# Supplementary Note: Substitutions in an Antibody Fv against Citrate Lyase Acyl Carrier Protein

The target is citrate lyase acyl carrier protein from Spirochaetota; the sequence shown may be one domain of it.

Target sequence: MEFIKSEAGSLESSDCLVSVEPSENFILEIVSTVDKQFHELIINDIKSTIEKFKNQHGISELPLKVKIEDRGALSFALKARVMTALSRSIKR

Starting VH and VL, numbered sequentially along each chain: VH: QVQLQESGPGLVAPSQSLSITCTVSGFSLSRASVNWVRQPPGKGLEWLGMIRYNGSTSYNSALKSRLSISKDNSKSQVFLKMNSLHTDDTARYYCARGDDYYLAYWGQGTTVTVSS VL: DIVLTQSPASLSASVGETVTITCRASGNIYTNLAWYQQKQGKSPQLLVYYAVLRHDGVPSRFSGSGSGTQYSLKINSLQPDDFGSYYCQHYIRRYTFGGGTKLEIK

Structure prediction before any mutation:
């Protein structure tokens, strides 16, 4: 399976921008403007969505760099942006 | 259940080569990566390198010229080779499974002593 | 390569106390940090990954935090079984361990 650069979402308030690009190693970069007490929830939402994508496509290790720039997205929006960016990264 | 077990020579002379085998069970080497970590007596952990599911490798930059990691998926074995041994290479050597992010499963380790 | 500096190198505390161990990275590791516990004579065991997520079976008195270059592991209400060594490790591209923190229980 081959991958291309993609993104989903925006840097607007209450949204997040997810950027994906091919990489030799899996790299996950997370930046969020919300309070530290919500970081565990945000990171768990991101991790669980990535694992769901890996399971759906039978991939053990993603050859991707994934960057999430969160501006306070709700859990459902965060998960949707991550899944959309990952899905868009699959070369036709 | 996921298991890893190291097997090594115990005692090796300086300037010789070290070979250690990691035998795994409960998962496939074609779908997971394996890392090598060592710990000198009374000291901390040092990452040596890894072999990925697809056979590509990465090494600790300070040790790269002396290290080689390979595997045989059909035998469920990962191999560490280290050349030009010094007494400072005396350590407990571990193999550990990585899932892209962290090392959740570790072997018991095998002690290698480099001594004349 | 990114270097991890742990502090303190050793720490002595009583049962029931709360302790904090820190890990400073020489560059941004974007929460790609794990914490391990190693008891005398045993293999390391994963406690925390992604700086804040507890591994299955790890008691809630262990909590990780941090971002950027500054990370910490907090152990609330120390138990006798908590003594040993603690290591941080980053896993962005190449893996590197911190120097370790030895926790001794009075």
């Amino acid at each position: 399976m081959e991958f291309i650069k993609s993104e989903a979402g925006s840097l607007e308030s209450s949204d997040c921008l997810v950027s994906v690009e091919p990489s030799e190693n899996f790299i996950l970069e997370i930046v969020s403007t919300v309070d530290k007490q919500f970081h565990e929830l945000i990171i768990n939402d991101i991790k669980s969505t990535i694992e769901k994508f890996k399971n759906q496509h039978g991939i053990s290790e993603l050859p991707l760099k994934v960057k999430i720039e969160d501006r306070g997205a709700l859990s459902f929006a965060l998960k949707a942006r991550v899944m959309t960016a990952l899905s868009r990264s699959i070369k036709r | 259940q996921v298991q890893l077990q190291e097997s090594g020579p115990g005692l090796v002379a300086p300037s010789q080569s070290l070979s250690i085998t990691c035998t795994v069970s409960g998962f496939s080497l074609s779908r997971a990566s394996v890392n090598w970590v060592r710990q000198p007596p009374g000291k901390g952990l040092e990452w040596l390198g890894m072999i990925r599911y697809n056979g590509s490798t990465s090494y600790n930059s300070a040790l790269k010229s002396r290290l080689s990691i390979s595997k045989d998926n059909s035998k469920s074995q990962v191999f560490l080779k280290m050349n030009s041994l010094h007494t400072d290479d005396t350590a407990r050597y571990y193999c550990a499974r990585g899932d892209d992010y962290y090392l959740a499963y570790w072997g018991q380790g095998t002690t290698v002593t480099v001594s004349s | 390569d990114i270097v991890l500096t742990q502090s303190p190198a050793s720490l002595s505390a009583s049962v029931g106390e709360t302790v904090t161990i820190t890990c400073r990275a020489s560059g941004n590791i974007y929460t790609n940090l794990a914490w391990y516990q190693q008891k005398q004579g045993k293999s390391p065991q994963l406690l925390v990954y992604y700086a804040v997520l507890r591994h299955d079976g790890v008691p809630s008195r262990f909590s990780g935090s941090g971002s950027g270059t500054q990370y910490s592991l907090k152990i609330n209400s120390l138990q006798p079984d908590d003594f040993g060594s603690y290591y941080c490790q980053h896993y962005i591209r190449r893996y590197t361990f911190g120097g370790g923190t030895k926790l001794e229980i009075k």

All structures here are computed models, and whether each substitution helps or hurts binding is likewise a computational prediction that no measurement has confirmed.

## Trial 1: VH Y101W

In the VH Y101W variant, recognition of the target is predicted to be better than in the starting design. Position 101 lies in CDR-H3, where Tyr101 packs against the target's Phe26. Trp101 keeps that contact and extends to target residues Leu28, Lys47 and Ile50, while also hydrogen bonding to Glu51. The larger aromatic surface probably suits this mostly nonpolar patch. Elsewhere, VL Val52 loses its packing on Glu40 and Ile43, a cost the model appears to tolerate. Y101W is carried forward into the baseline.

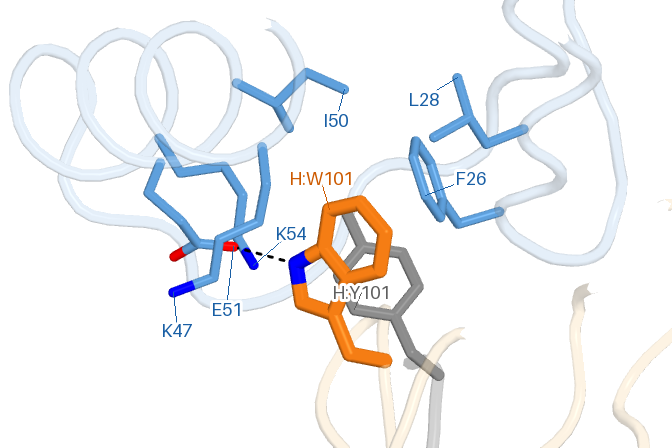
VH Y101W, with the old side chain in gray, the new one in orange and target residues Phe26, Leu28, Lys47, Ile50, Glu51 and Lys54 in blue. Each close-up shows one of several predicted models, with close polar atoms joined by dashes; the discussion ignores those that don't recur across predictions.

## Trial 2: VH D99Q, VH D100V and VL R94T

Against the target, the variant combining VH D99Q, VH D100V and VL R94T is predicted to perform far worse than the baseline. Both VH positions are in CDR-H3. In the baseline, Asp99 and Asp100 each form a salt bridge with the target's Lys54, although both also sit near the like-charged Glu51. Asp100 additionally packs on Phe26, Glu61 and Leu62, and its side chain hydrogen bonds to the backbone of Leu62. Gln99 makes no lasting contact, and Val100 retains only packing on Phe26 and Lys54. VL position 94, in CDR-L3, grazes Asn25 with either residue. Losing both negative charges opposite Lys54 is a likely contributor, but the three substitutions are not separated here. The baseline is unchanged.

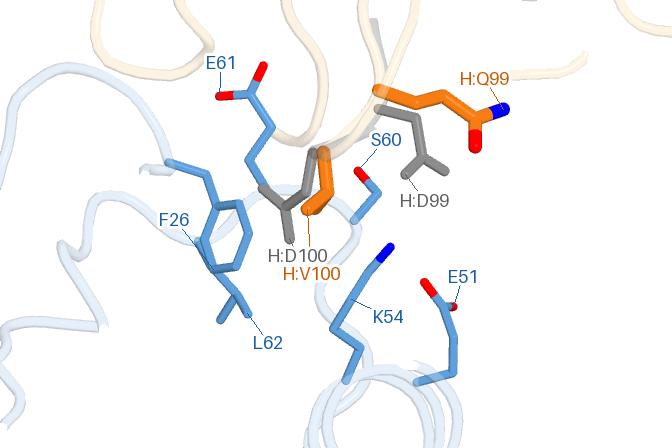
VH D100V and D99Q, shown with target residues Phe26, Glu51, Lys54, Ser60, Glu61 and Leu62.

## Trial 3: VL Y30W

In the VL Y30W variant, the binder's hold on the target is predicted to be far weaker than the baseline's. Tyr30, in CDR-L1, packs on the target's Glu29, and Trp30 does the same. The differences appear around it: VH Trp101 loses its packing on Leu28 and its hydrogen bond to Glu51, and the VL Tyr50 side chain loses its hydrogen bond to the backbone of Leu28. The bulkier ring may disturb these neighbors, though the contacts do not prove it. The baseline keeps Tyr30.

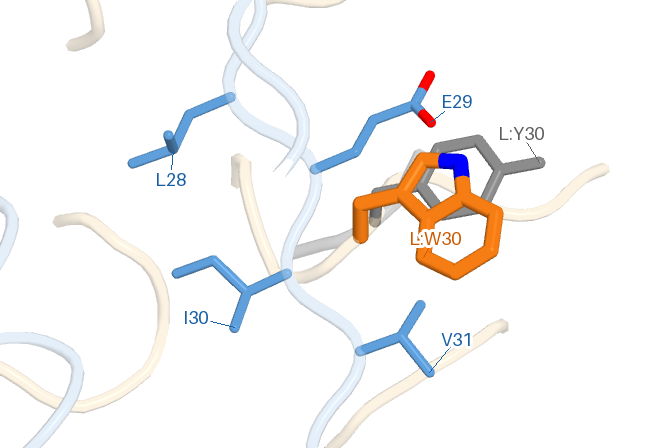
VL Y30W, shown with target residues Leu28, Glu29, Ile30 and Val31.

## Trial 4: VH D100W

The VH D100W variant's affinity for the target is predicted to decrease greatly relative to the baseline. This trial changes CDR-H3 position 100 alone. Asp100's salt bridge with the target's Lys54, its side-chain hydrogen bond to the Leu62 backbone and its packing on Glu61 and Leu62 all disappear. Trp100 packs on Phe26, Lys47, Ile50 and Glu51 and hydrogen bonds to Glu51, a bond that VH Trp101 gives up, along with its packing on Ile50. More aromatic surface seemingly does not replace a negative charge facing Lys54. Asp100 stays in the baseline.

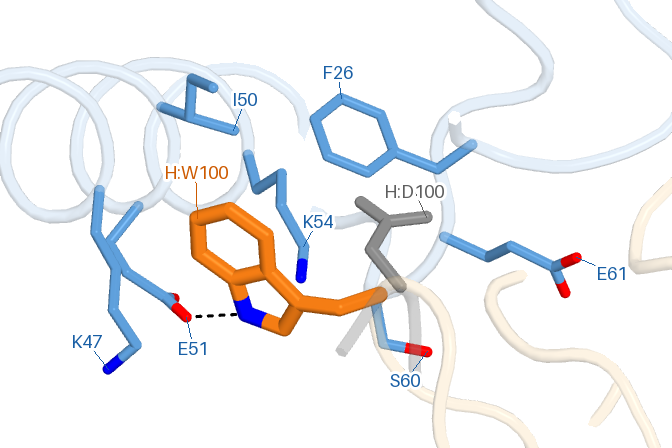
VH D100W, shown with target residues Phe26, Lys47, Ile50, Glu51, Lys54, Ser60 and Glu61.

## Trial 5: VL N32M

VL N32M, when placed in the baseline, is predicted to shift binding to the target favorably. Asn32, in CDR-L1, uses its side chain to hydrogen bond to the backbone of the target's Leu28. Met32 gives up that bond and instead packs on Phe26, Ile27 and Leu28. A flexible, nonpolar side chain is plausibly a better match for these three hydrophobic residues than a polar amide. The model also loses a VH Arg52 hydrogen bond to the Glu24 backbone and the packing of VH Trp101 on Ile50, yet the predicted balance remains positive. N32M joins Y101W in the baseline.

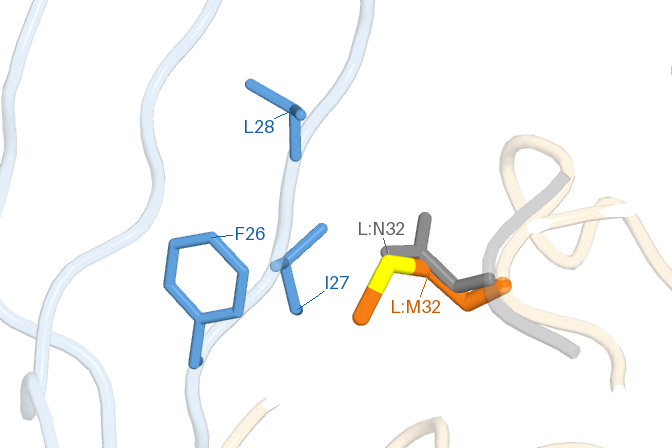
VL N32M, shown with target residues Phe26, Ile27 and Leu28.

## Trial 6: VL H55A

With VL H55A applied, binding to the target is presumably much reduced compared with the baseline. Position 55 is in CDR-L2, and neither His55 nor Ala55 holds a steady contact with the target. Nearby, VL Tyr49 no longer packs on the target's Lys47, while VH Tyr102 gains a hydrogen bond to that same residue. These modest changes do not account for so large a predicted loss, and its cause remains open. His55 is retained.

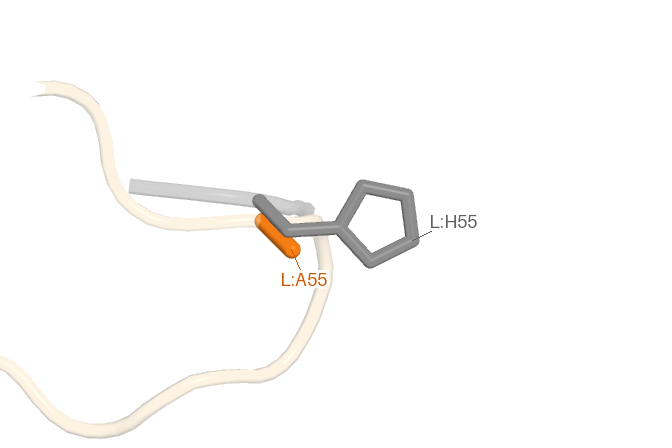
VL H55A, with the old binder laid onto the new pose; no target residue is close enough to be drawn.

## Trial 7: VL Y30G, M32N and Y91H

In the variant combining VL Y30G, M32N and Y91H, recognition of the target is predicted to be far poorer than in the baseline. In CDR-L1, Tyr30 packs on the target's Ile27 and Glu29, whereas Gly30 makes no steady contact. Asn32 recovers the side-chain hydrogen bond to the Leu28 backbone but keeps packing only on Ile27. In CDR-L3, Tyr91 merely grazes Phe26; His91 gains a backbone hydrogen bond to Asn25 and a side-chain one to the backbone of Phe26. The lost nonpolar and aromatic surface in CDR-L1 probably outweighs these polar gains, but the trial cannot divide the effect among its substitutions. None is adopted.

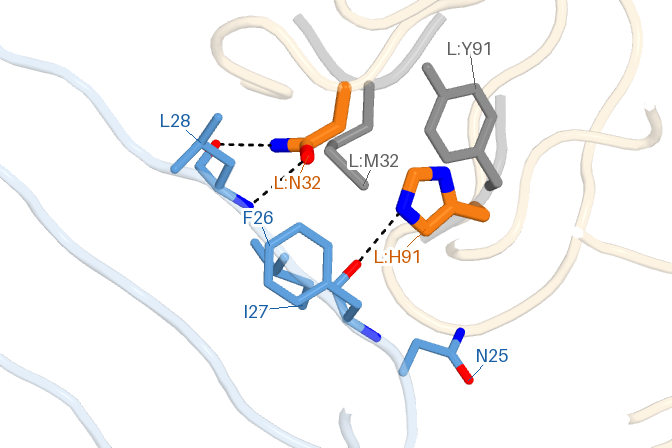
VL M32N and Y91H, shown with target residues Asn25, Phe26, Ile27 and Leu28.

## Trial 8: VH A32S

Against the target, the VH A32S variant is predicted to perform about on par with the baseline. Position 32, in CDR-H1, sits at the edge of the target's Ser60 and Glu61, and Ala32 and Ser32 both make only slight contact there. The added hydroxyl forms no modelled hydrogen bond to the target, which fits the near-neutral result. The baseline keeps Ala32.

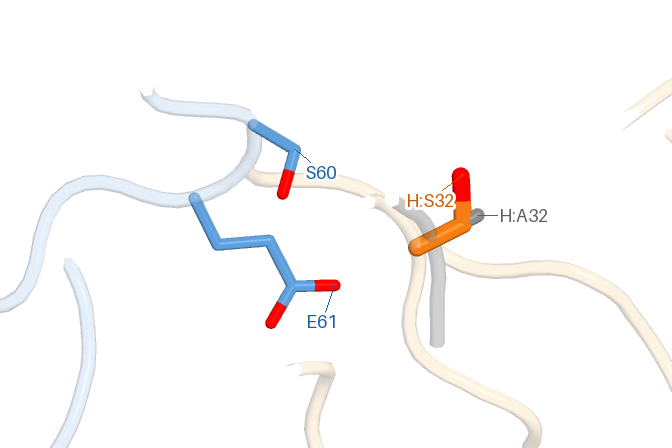
VH A32S, shown with target residues Ser60 and Glu61.

## Trial 9: VL Y30R

In the VL Y30R variant, the binder's hold on the target is predicted to be weaker than the baseline's. Tyr30 packs on the target's Ile27 and Glu29. Arg30 keeps the contact with Glu29 and adds a salt bridge to it, but loses Ile27 and comes close to Lys65, which carries the same positive charge. The gain at Glu29 is probably offset by that repulsion and by the loss of the aromatic ring. Tyr30 remains.

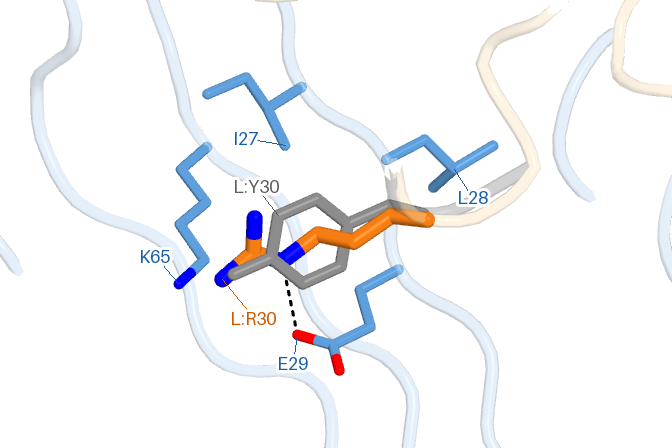
VL Y30R, shown with target residues Ile27, Leu28, Glu29 and Lys65.

## Trial 10: VH Y53K

The VH Y53K variant's affinity for the target is predicted to decrease greatly relative to the baseline. Tyr53, in CDR-H2, packs on the target's Glu61. Lys53 instead forms a salt bridge with Glu51, and the whole pose shifts. VH Arg52 exchanges its salt bridge with Glu24 for one with Glu61, VH Ser33 loses a hydrogen bond to Glu61, and VH Arg31 loses its backbone hydrogen bond to Ser60. The new charge pair seemingly does not repay this rearrangement. Tyr53 stays in the baseline.

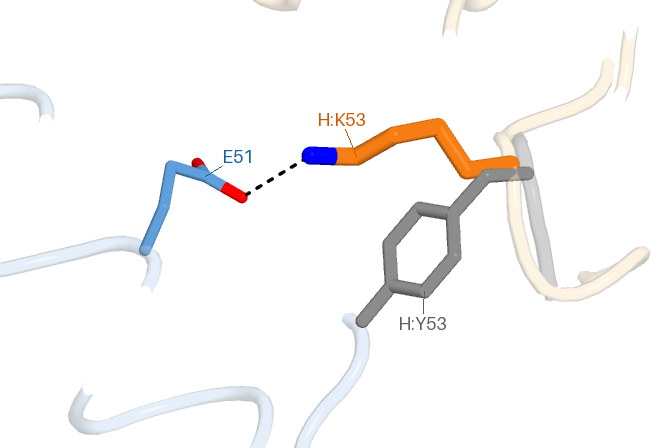
VH Y53K, with the old binder laid onto the new pose and target residue Glu51 drawn.

## Trial 11: VH R31W, VL Y30D and VL Y50H

The combination of VH R31W, VL Y30D and VL Y50H, when placed in the baseline, is predicted to shift binding to the target strongly in the unfavorable direction. The model gives no reliable placement for this variant, so only the old contacts can be described. In CDR-H1, Arg31 makes a backbone hydrogen bond to the target's Ser60. In CDR-L1, Tyr30 packs on Ile27 and Glu29. In CDR-L2, Tyr50 packs on Leu28, Ile30 and Ile43, and its side chain hydrogen bonds to the Leu28 backbone. Asp30 would bring a negative charge toward Glu29, one possible problem among three untested individually. The baseline is unchanged.

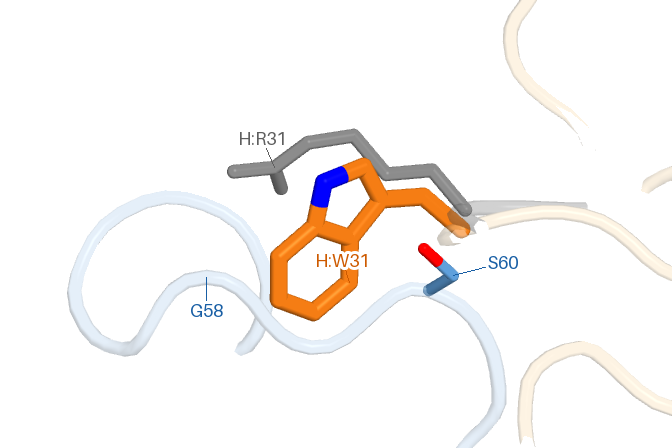
VH R31W, with the variant laid onto the earlier design's pose and target residues Gly58 and Ser60 drawn.

## Trial 12: VH A32S, VH Y53P and VL Y91H

With VH A32S, VH Y53P and VL Y91H applied together, binding to the target is presumably enhanced over the baseline. Ser32 again only brushes the target's Ser60 and Glu61. In CDR-H2, Pro53 loses Tyr53's packing on Glu61 and makes no steady contact. In CDR-L3, His91 gains a backbone hydrogen bond to Asn25, and VL Tyr30 now also packs on Lys65. Because A32S alone is nearly neutral in Trial 8, the predicted gain more likely involves Y53P, Y91H or their combination, and the contacts cannot say which. All three substitutions enter the baseline.

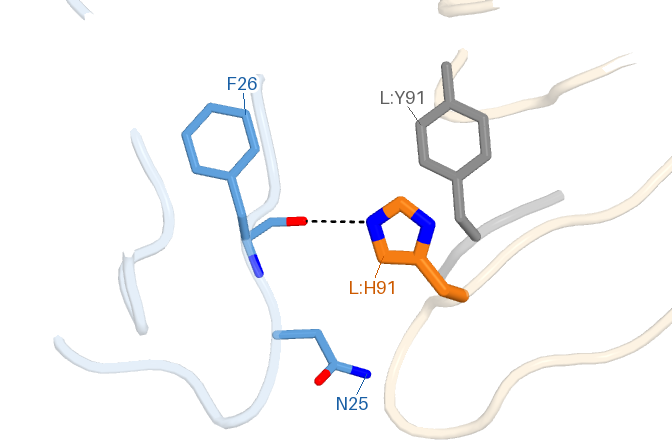
VL Y91H, shown with target residues Asn25 and Phe26.

## Trial 13: VH R52K, VH D100N and VL Y50N

In the variant combining VH R52K, VH D100N and VL Y50N, recognition of the target is predicted to be far poorer than in the baseline. No dependable pose emerges, so the new contacts are unknown. Arg52, in CDR-H2, has only marginal contact with the target's Glu24 and Asn25 beforehand. Asp100 and Tyr50 contribute much more: the former through its Lys54 salt bridge and Leu62 backbone contact, the latter through packing on Leu28, Ile30 and Ile43. Asn100 lacks the charge that pairs with Lys54, a plausible part of the loss, though the three effects remain entangled. The baseline stands.

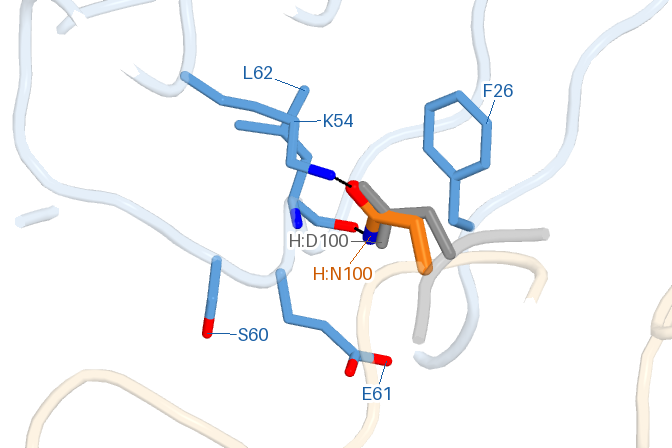
VH D100N, shown with target residues Phe26, Lys54, Ser60, Glu61 and Leu62.

## Trial 14: VH S33E, VL Y49I and VL L53Y

Against the target, the variant combining VH S33E, VL Y49I and VL L53Y is predicted to perform far worse than the baseline. Its pose, too, is unreliable. Ser33, in CDR-H1, hydrogen bonds to the target's Glu61 through both backbone and side chain. The framework residue Tyr49 packs on Lys47, and Leu53 in CDR-L2 packs on Glu40 and Ile43. Glu33 would place a negative charge beside Glu61, so repulsion is a reasonable suspicion, but no single substitution can be blamed. None is carried forward.

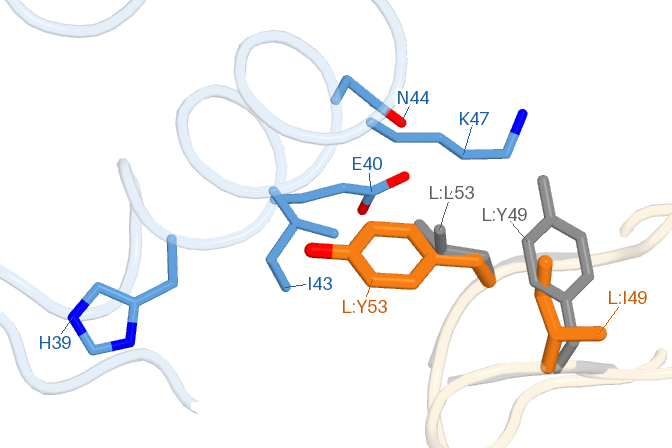
VL L53Y and Y49I, with the variant laid onto the earlier design's pose and target residues His39, Glu40, Ile43, Asn44 and Lys47 drawn.

## Trial 15: VL Y50S

In the VL Y50S variant, the binder's hold on the target is predicted to be weaker than the baseline's. Tyr50 packs on the target's Leu28, Ile30 and Ile43, and its side chain hydrogen bonds to the Leu28 backbone. Ser50 only skims Ile43. VL His91 also loses its backbone hydrogen bond to Asn25, and VL Ile92 its packing on Ile27, while VH Arg31 regains a backbone hydrogen bond to Ser60. Serine is probably too small to fill the space left by the aromatic ring. Tyr50 is kept.

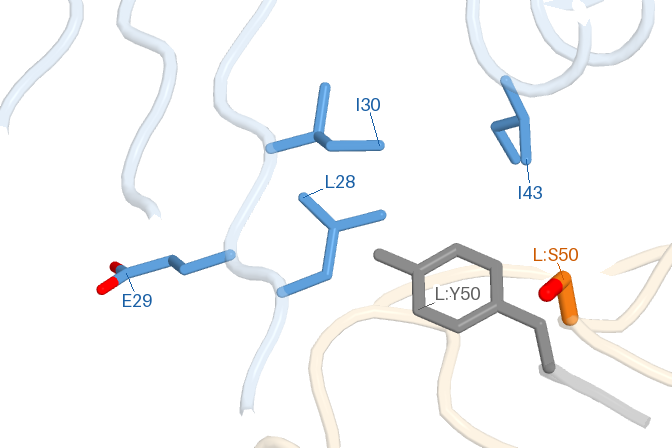
VL Y50S, shown with target residues Leu28, Glu29, Ile30 and Ile43.

## Final design

The best design is the baseline set in Trial 12. It carries VH A32S, Y53P and Y101W with VL N32M and Y91H, and is predicted to bind far better than the starting design.

Final VH and VL: VH: QVQLQESGPGLVAPSQSLSITCTVSGFSLSRSSVNWVRQPPGKGLEWLGMIRPNGSTSYNSALKSRLSISKDNSKSQVFLKMNSLHTDDTARYYCARGDDWYLAYWGQGTTVTVSS VL: DIVLTQSPASLSASVGETVTITCRASGNIYTMLAWYQQKQGKSPQLLVYYAVLRHDGVPSRFSGSGSGTQYSLKINSLQPDDFGSYYCQHHIRRYTFGGGTKLEIK

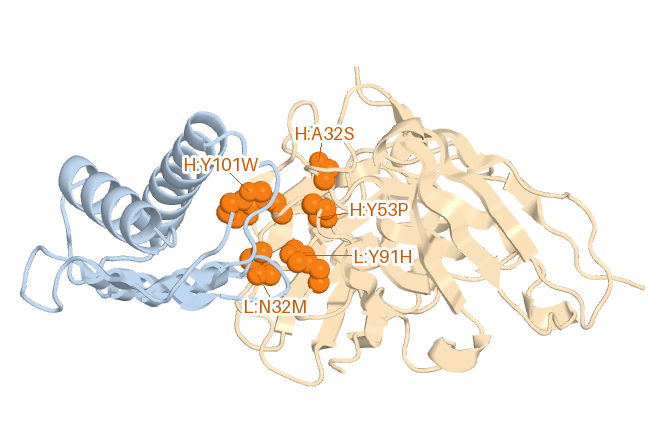
The whole final complex, with the target in pale blue, the binder in pale orange and the side chains that differ from the start as orange spheres.

## What this target wants from a binder

The predictions favor a nonpolar and aromatic center framed by well-placed polar contacts. At VH 101, a large aromatic residue is favored: Trp reaches the target's Phe26, Leu28 and Lys47 and hydrogen bonds to Glu51. At VL 32, Met suits Phe26, Ile27 and Leu28 better than Asn.

VH 100 calls for Asp, opposite Lys54. Trp alone is predicted to be much worse there, and Val and Asn both occur in combinations that fare badly. VL 30 favors Tyr: Trp and Arg each lose ground alone, and Gly and Asp appear only in poor combinations. VL 50 also favors Tyr, since Ser is predicted to be weaker, while His and Asn are tested only alongside other changes.

VH Ser33 offers hydrogen bonds to Glu61, and a negative charge there looks risky, though unproven in isolation. VH 53 appears to tolerate losing its contact, as Pro belongs to a favorable combination, but Lys is predicted to be harmful. VL His91 is promising rather than established. VL His55 is best left alone, even though its contacts do not explain why.

Overall, the predictions advise against removing the negative charge facing Lys54, placing positive charge near Lys65, or shrinking the aromatic side chain at VL 50. They also caution that a new salt bridge, as with VH Lys53 or VL Arg30, need not compensate for the packing and hydrogen bonds it displaces.